Nanobody mutations against a phage gp6-like head-tail connector protein

The target is a phage gp6-like head-tail connector protein from Erysipelotrichales: MDNMAKLTILKNNLQMLNNTNDEYLDSLLEQAESLMKREGIQNDETMDYHMAQIDYAAFLFRKRANLEAPFPDHLRWELNNLLFSQKAR

The starting nanobody, numbered sequentially along its chain: EVQLVESGGGLVQPGGSLTLSCAASGFTFSTYMMAWYRQAPGKKRELVAGVETDGSTRYMDSVKGRFTISRDNAKNSVYLQMNSLRAEDTAVYYCAALQGVEFPPREDYWGQGTLVTVSS

In silico complex, binder last:
């Protein structure tokens, strides 16, 4: 999935209708990949990875607007699923 | 010293049952996700079943309804109950301890494996 497709899905997830935050959202997608790598999750170019990256970026955006935003259960499930799958050589 | 020690493997006829056990020591068991992987000769290692720290489980499709993973944090142990065994379940089964996303990055741990052979 290319970066434009990720940005489009992320904007839809956040219900954004304009391009005002595009550069910031791109930076959040990069931050999400870096945070996932720190947790031991490699970018394997799968759809599961890209959707988790987008969901993580959406969480980072919402946390900025609400400092008490909890880590979503569905995101934890997605990330742990990637960890299980990637240890299958 | 970290140890994961598998037991319970053996030879069984198709349709039979086995229980695999994995005894853990040397790390904080309750903070790790636990899993069973298997590797048949000439094949890639694959996830069989996993259990998260909160008890949530997942299974590969071919074992759903036949295999059950469970953990006992008081005994630092994880189990795999295998029922209705088939020839395709023949493999070396490995116990693994994996870091979940809520914890600082740490080393994964692996057992040496226990052989399960399903043959008539």
């Amino acid at each position: 999935m290319d970066n434009m497709a990720k940005l489009t899905i992320l904007k839809n997830n956040l219900q954004m209708l304009n391009n005002t935050n595009d550069e910031y959202l791109d930076s959040l997608l990069e931050q999400a990949e870096s945070l996932m790598k720190r947790e031991g999750i490699q970018n394997d170019e799968t759809m599961d990875y890209h959707m988790a990256q987008i969901d993580y970026a959406a969480f980072l955006f919402r946390k900025r607007a609400n400092l008490e935003a909890p880590f979503p259960d569905h995101l934890r499930w997605e990330l742990n699923n990637l960890l299980f799958s990637q240890k299958a050589r | 010293e970290v140890q994961l020690v598998e037991s319970g493997g053996g030879l069984v006829q198709p349709g039979g049952s086995l229980t695999l056990s994995c005894a853990a020591s040397g790390f904080t068991f309750s903070t790790y996700m636990m899993a069973w992987y298997r590797q048949a000769p000439g094949k890639k290692r694959e996830l069989v079943a996993g259990v998260e720290t909160d008890g949530s489980t997942r299974y590969m499709d071919s074992v759903k309804g036949r295999f059950t993973i469970s953990r006992d944090n008081a005994k630092n142990s994880v189990y795999l109950q295998m029922n209705s065994l088939r020839a395709e379940d023949t493999a070396v089964y490995y116990c693994a301890a994996l870091q979940g996303v809520e914890f600082p990055p740490r080393e994964d741990y692996w057992g040496q494996g226990t052989l399960v052979t399903v043959s008539s």

All structures and binding outcomes here are computer predictions, not measurements.

1. Q: What do L98D and V101M in the binder's CDR3 do? A: Predicted affinity is far lower. Originally, L98 rests against target F84 and K87, while V101 contacts target R76 and L79 and hydrogen-bonds through its backbone to N80. The candidate cannot be placed reliably. Burying a charge beside F84 may be costly, but neither mutation is isolated.

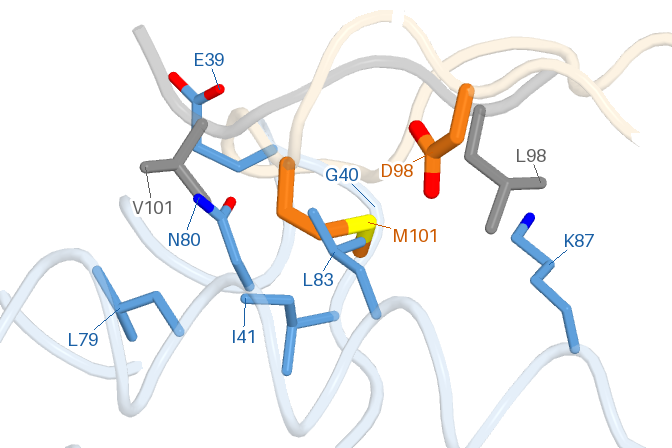
L98D and V101M on the earlier pose near target L79, L83 and K87, with old side chains gray, new ones orange and target residues blue. Only one of the repeated predictions is pictured each time, with dashes for its possible hydrogen bonds; the discussion ignores those that don't recur across predictions.

2. Q: How do E52P in CDR2 and Q99M in CDR3 fare? A: The modelled interaction gets much weaker, with no dependable binding geometry. Binder E52 contacts target F84 and hydrogen-bonds to N80, whereas binder Q99 only grazes target L83. Proline cannot supply that bond and may distort the loop.

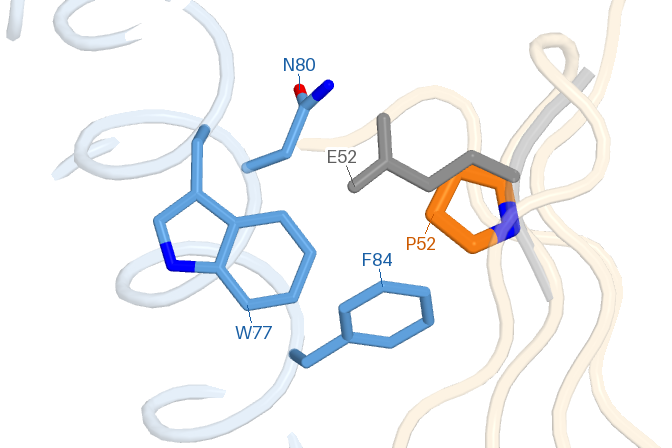
E52P on the earlier pose, with target W77, N80 and F84.

3. Q: What follows from G50L in CDR2 with V101Q? A: The pair is predicted to diminish binding sharply, and no convincing complex emerges. Binder G50 lies at the edge of target F84, where leucine may not fit. Glutamine at 101 may also be too polar beside target L79.

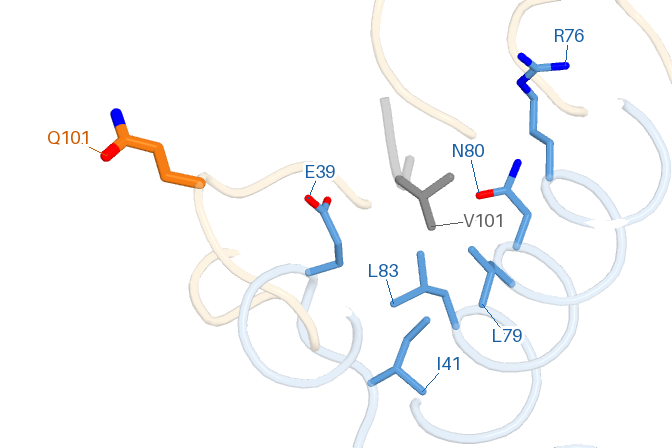
V101Q on the earlier pose, with target R76, L79 and N80.

4. Q: What about E52Q with F103K in CDR3? A: Predicted affinity is higher, and both mutations enter the running best. Binder Q52 keeps its contacts with target N80 and F84, lies against W77, and adds hydrogen bonds to N81 and the W77 backbone. Unlike glutamate, its side chain can donate hydrogen bonds, a plausible advantage. Binder F103 only brushes target E39, and K103 has no lasting contact. Elsewhere, binder R58 shifts its bonding from target N81 to D48 and S85, and binder V101 reaches target E39. Neither mutation can take sole credit.

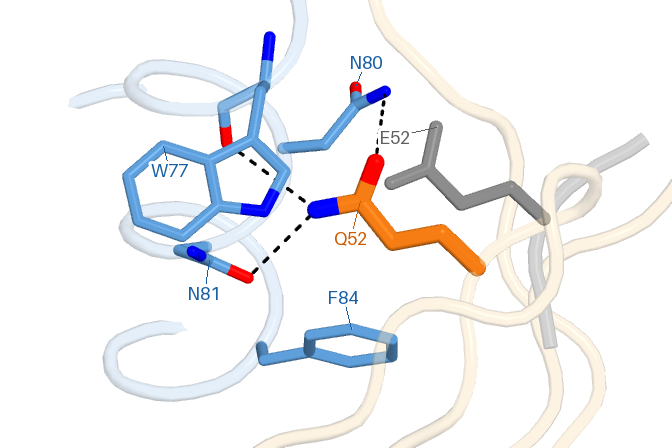
E52Q with target W77, N80, N81 and F84.

5. Q: What happens with G50V and, in CDR3, G100N? A: They are predicted to be strongly deleterious, leaving the binder's placement uncertain. Both glycines make only glancing contact, G50 with target F84 and G100 with target N80 and L83. Adding side chains may crowd the interface or alter the loops.

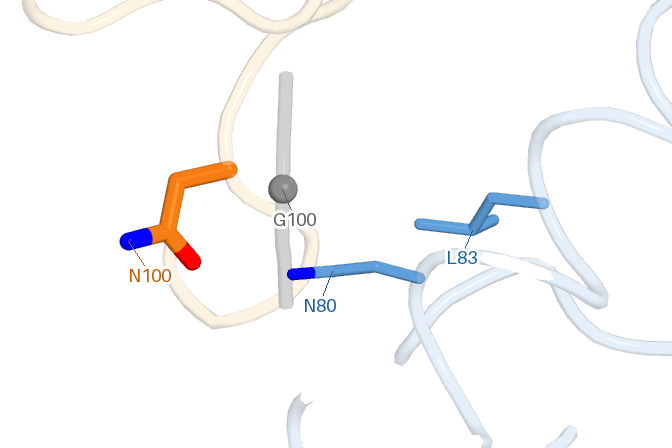
G100N on the earlier pose, with target N80 and L83.

6. Q: What does G100E do alone? A: It is predicted to be about neutral and is not kept. Glutamate settles against target N80 and hydrogen-bonds to it, but binder K103 now approaches the similarly charged target R76. These effects may cancel.

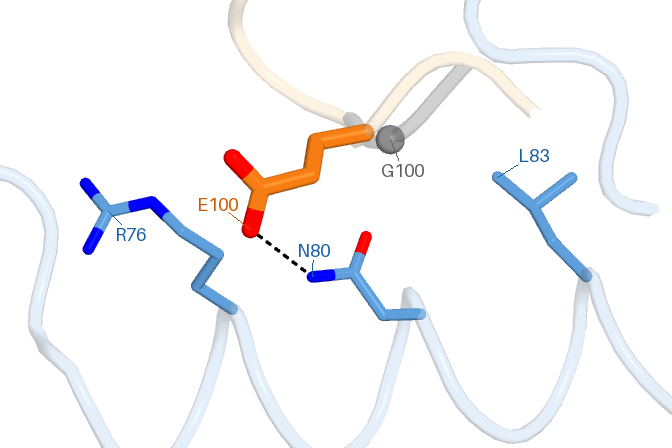
G100E with target R76, N80 and L83.

7. Q: How does L98A fare? A: The modelled interaction becomes far weaker, and no reliable complex is found. Alanine lacks the reach that lets leucine meet target F84 and K87. This single mutation suggests that hydrophobic bulk matters here, which also fits the earlier L98D candidate.

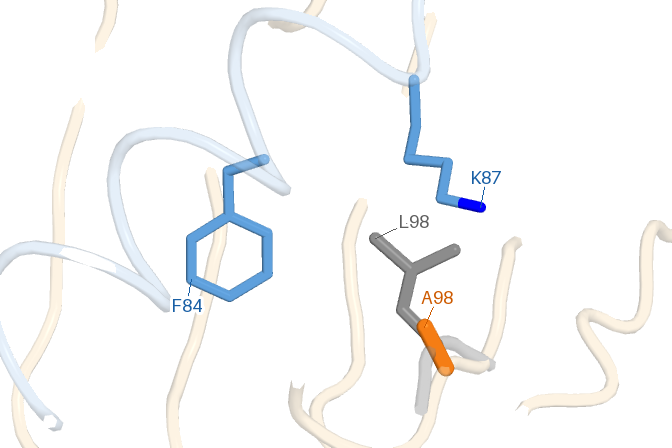
L98A on the earlier pose, with target F84 and K87.

8. Q: What is the effect of E102F in CDR3? A: It is predicted to boost binding and joins the running best. Glutamate forms a salt bridge with target R76 and contacts F71. Phenylalanine gives up the bridge, keeps the backbone hydrogen bond to target E39, and nestles among E39, Y56, F71 and L79. Covering this largely hydrophobic patch apparently outweighs losing both the charge pair and binder V101's contact with target R76.

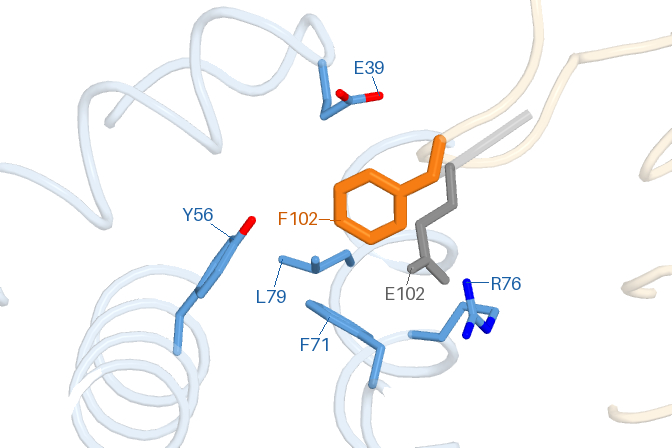
E102F with target E39, Y56, F71, R76 and L79.

9. Q: What about Q52L with V101T? A: Predicted affinity is much lower, with no trustworthy binding arrangement. Leucine cannot reproduce glutamine's hydrogen bonds to target W77, N80 and N81. Threonine keeps valine's shape but would bring a hydroxyl toward target L79 and L83. Either mutation could be responsible.

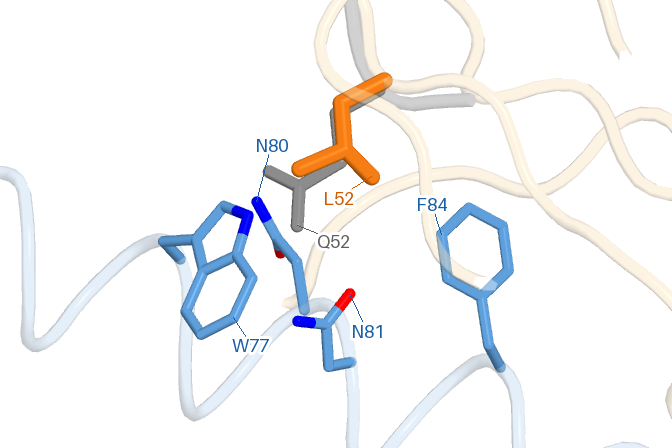
Q52L on the earlier pose, with target W77, N80 and N81.

10. Q: What do G50V and Q52Y do together? A: They are predicted to diminish binding greatly. Both new side chains meet target F84, and tyrosine hydrogen-bonds to target N81, but the bonds to W77 and N80 disappear. Binder A35, R58 and V101 also lose contacts with target F84, D48 and L83, respectively. The added bulk may push the surfaces out of register.

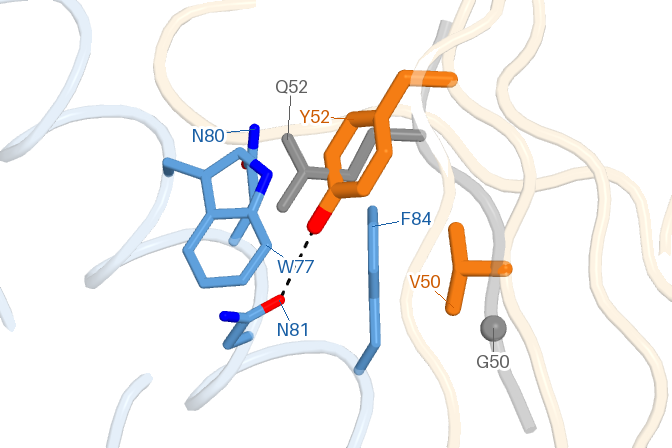
G50V and Q52Y with target W77, N80, N81 and F84.

11. Q: How does R58H in CDR2 fare with G100E? A: The modelled interaction gets stronger, making this candidate the running best. Histidine stays against target N81 but loses arginine's salt bridge to target D48. Binder E100 only skims target N80 and L83, while binder framework residue W110 gains contact with target K87. The earlier neutral result for G100E hints at a role for histidine, though the background differs and the contacts do not clearly explain the gain.

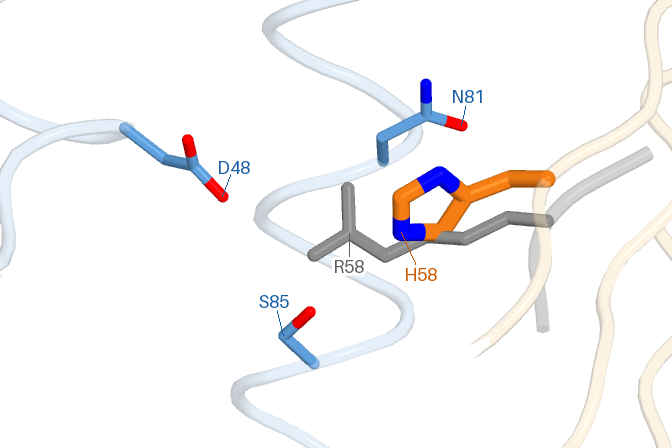
R58H with target D48, N81 and S85.

12. Q: What follows from A35G in CDR1 with F102W? A: Predicted affinity is essentially unchanged, so the running best stands. Tryptophan retains phenylalanine's contacts, extends to target L75 and R76, and hydrogen-bonds to Y56. Glycine, however, nearly loses touch with target F84, and binder W110 leaves target K87. Gains and losses may offset each other.

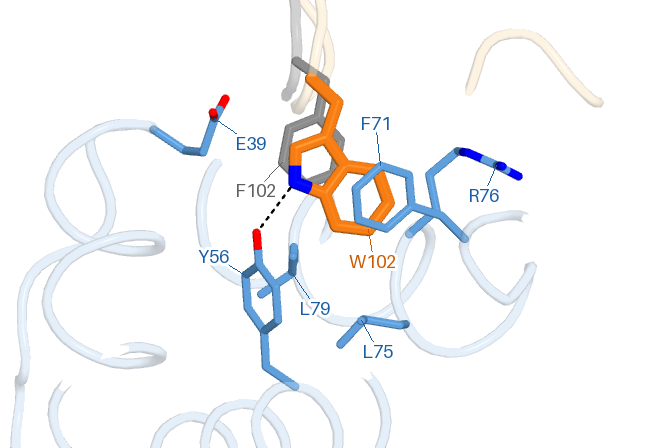
F102W with target E39, Y56, F71, L75, R76 and L79.

13. Q: What happens with H58S and E100N? A: This pair is predicted to be highly deleterious. Serine hydrogen-bonds to target N81 and asparagine to target N80, yet histidine's packing is gone, and binder D54 and S56 lose their hold on target W77. The new bonds seemingly cannot compensate for a loosened CDR2.

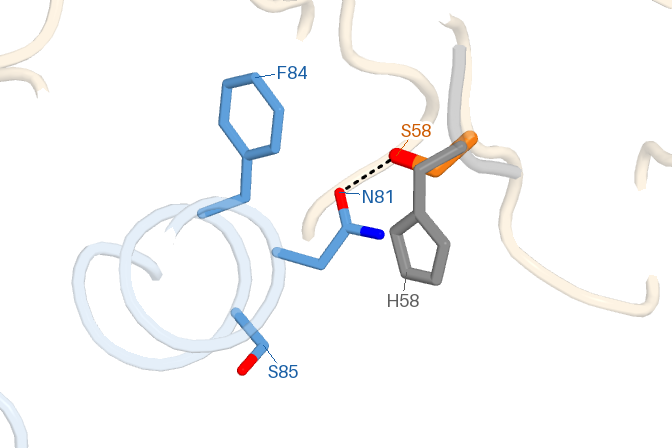
H58S with target N81, F84 and S85.

14. Q: What does M34I in CDR1 do? A: The modelled interaction stays about the same, and the mutation is not carried forward. Both side chains hardly reach target F84, so this hydrophobic exchange probably matters little to the interface.

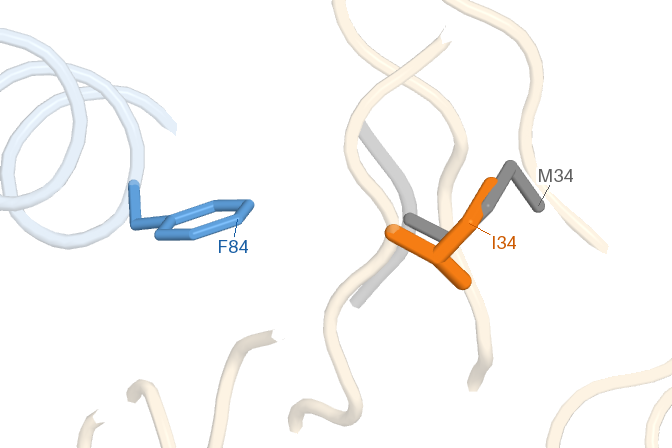
M34I with target F84.

15. Q: What is the effect of V101L? A: Predicted affinity is far lower. Leucine keeps valine's contacts with target E39, L79 and L83 and also presses on I41 and N80, but the backbone hydrogen bond to N80 is lost. The longer side chain may displace the loop despite touching more of the target.

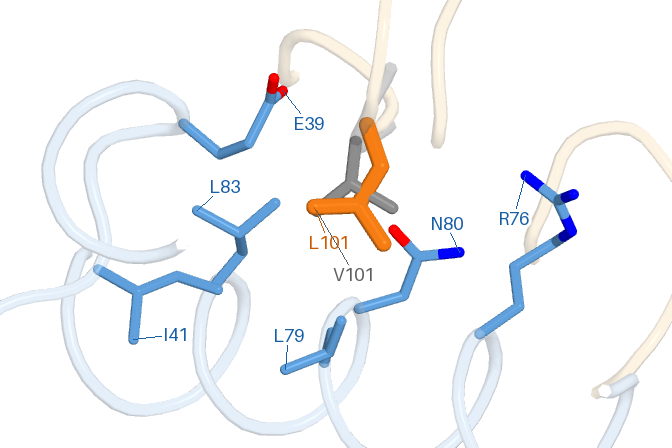
V101L with target E39, I41, L79, N80 and L83.

16. Q: How do V51F in CDR2 and E100T fare? A: They are predicted to diminish binding substantially. Neither position has much target contact before or after. Binder R106 gains a salt bridge to target E39, but binder M33 and H58 slip off target L83 and N81, and binder D54 loses its hydrogen bond to target W77. Phenylalanine may reshape CDR2 indirectly, although threonine could contribute.

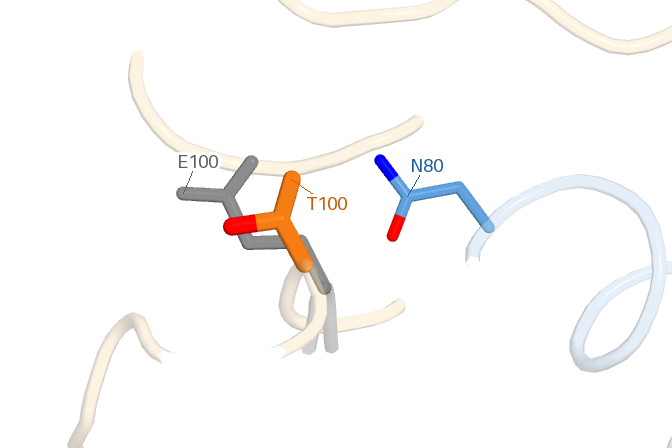
E100T with target N80.

The overall best design is candidate 11, which carries E52Q, R58H, G100E, E102F and F103K and has far higher predicted affinity than the start: EVQLVESGGGLVQPGGSLTLSCAASGFTFSTYMMAWYRQAPGKKRELVAGVQTDGSTHYMDSVKGRFTISRDNAKNSVYLQMNSLRAEDTAVYYCAALQEVFKPPREDYWGQGTLVTVSS

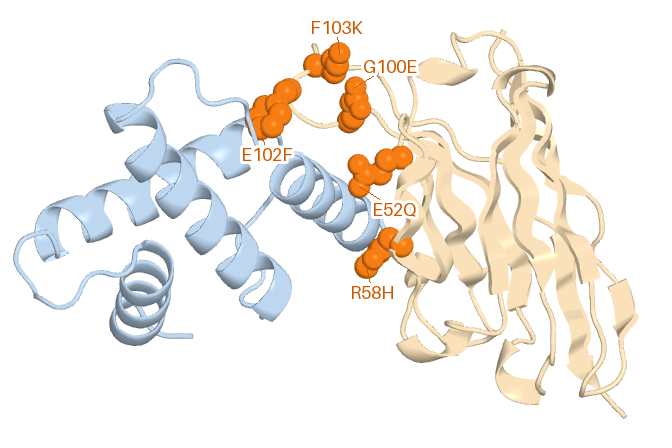
The whole final complex, with the target pale blue, the binder pale orange and side chains that differ from the start as orange spheres.

The predictions favor a binder that surrounds target F84 with its own M33, A35, Y37, L47 and L98, keeping leucine's bulk at 98 and probably glycine at 50. Binder D108 and W110 meet target K87 with an opposite charge and an aromatic ring. Glutamine at 52 appears well suited to hydrogen-bonding with target W77, N80 and N81, supported by binder D54, S56 and H58. In CDR3, the predictions favor compact valine at 101, with its backbone bond to target N80, and an aromatic side chain at 102 against target F71 and L79.

They disfavor shrinking binder position 98 or lengthening 101. Paired mutations also caution, less conclusively, against added bulk at 50 or 51, proline, leucine or tyrosine at 52, serine at 58, asparagine or threonine at 100, and polar side chains at 101.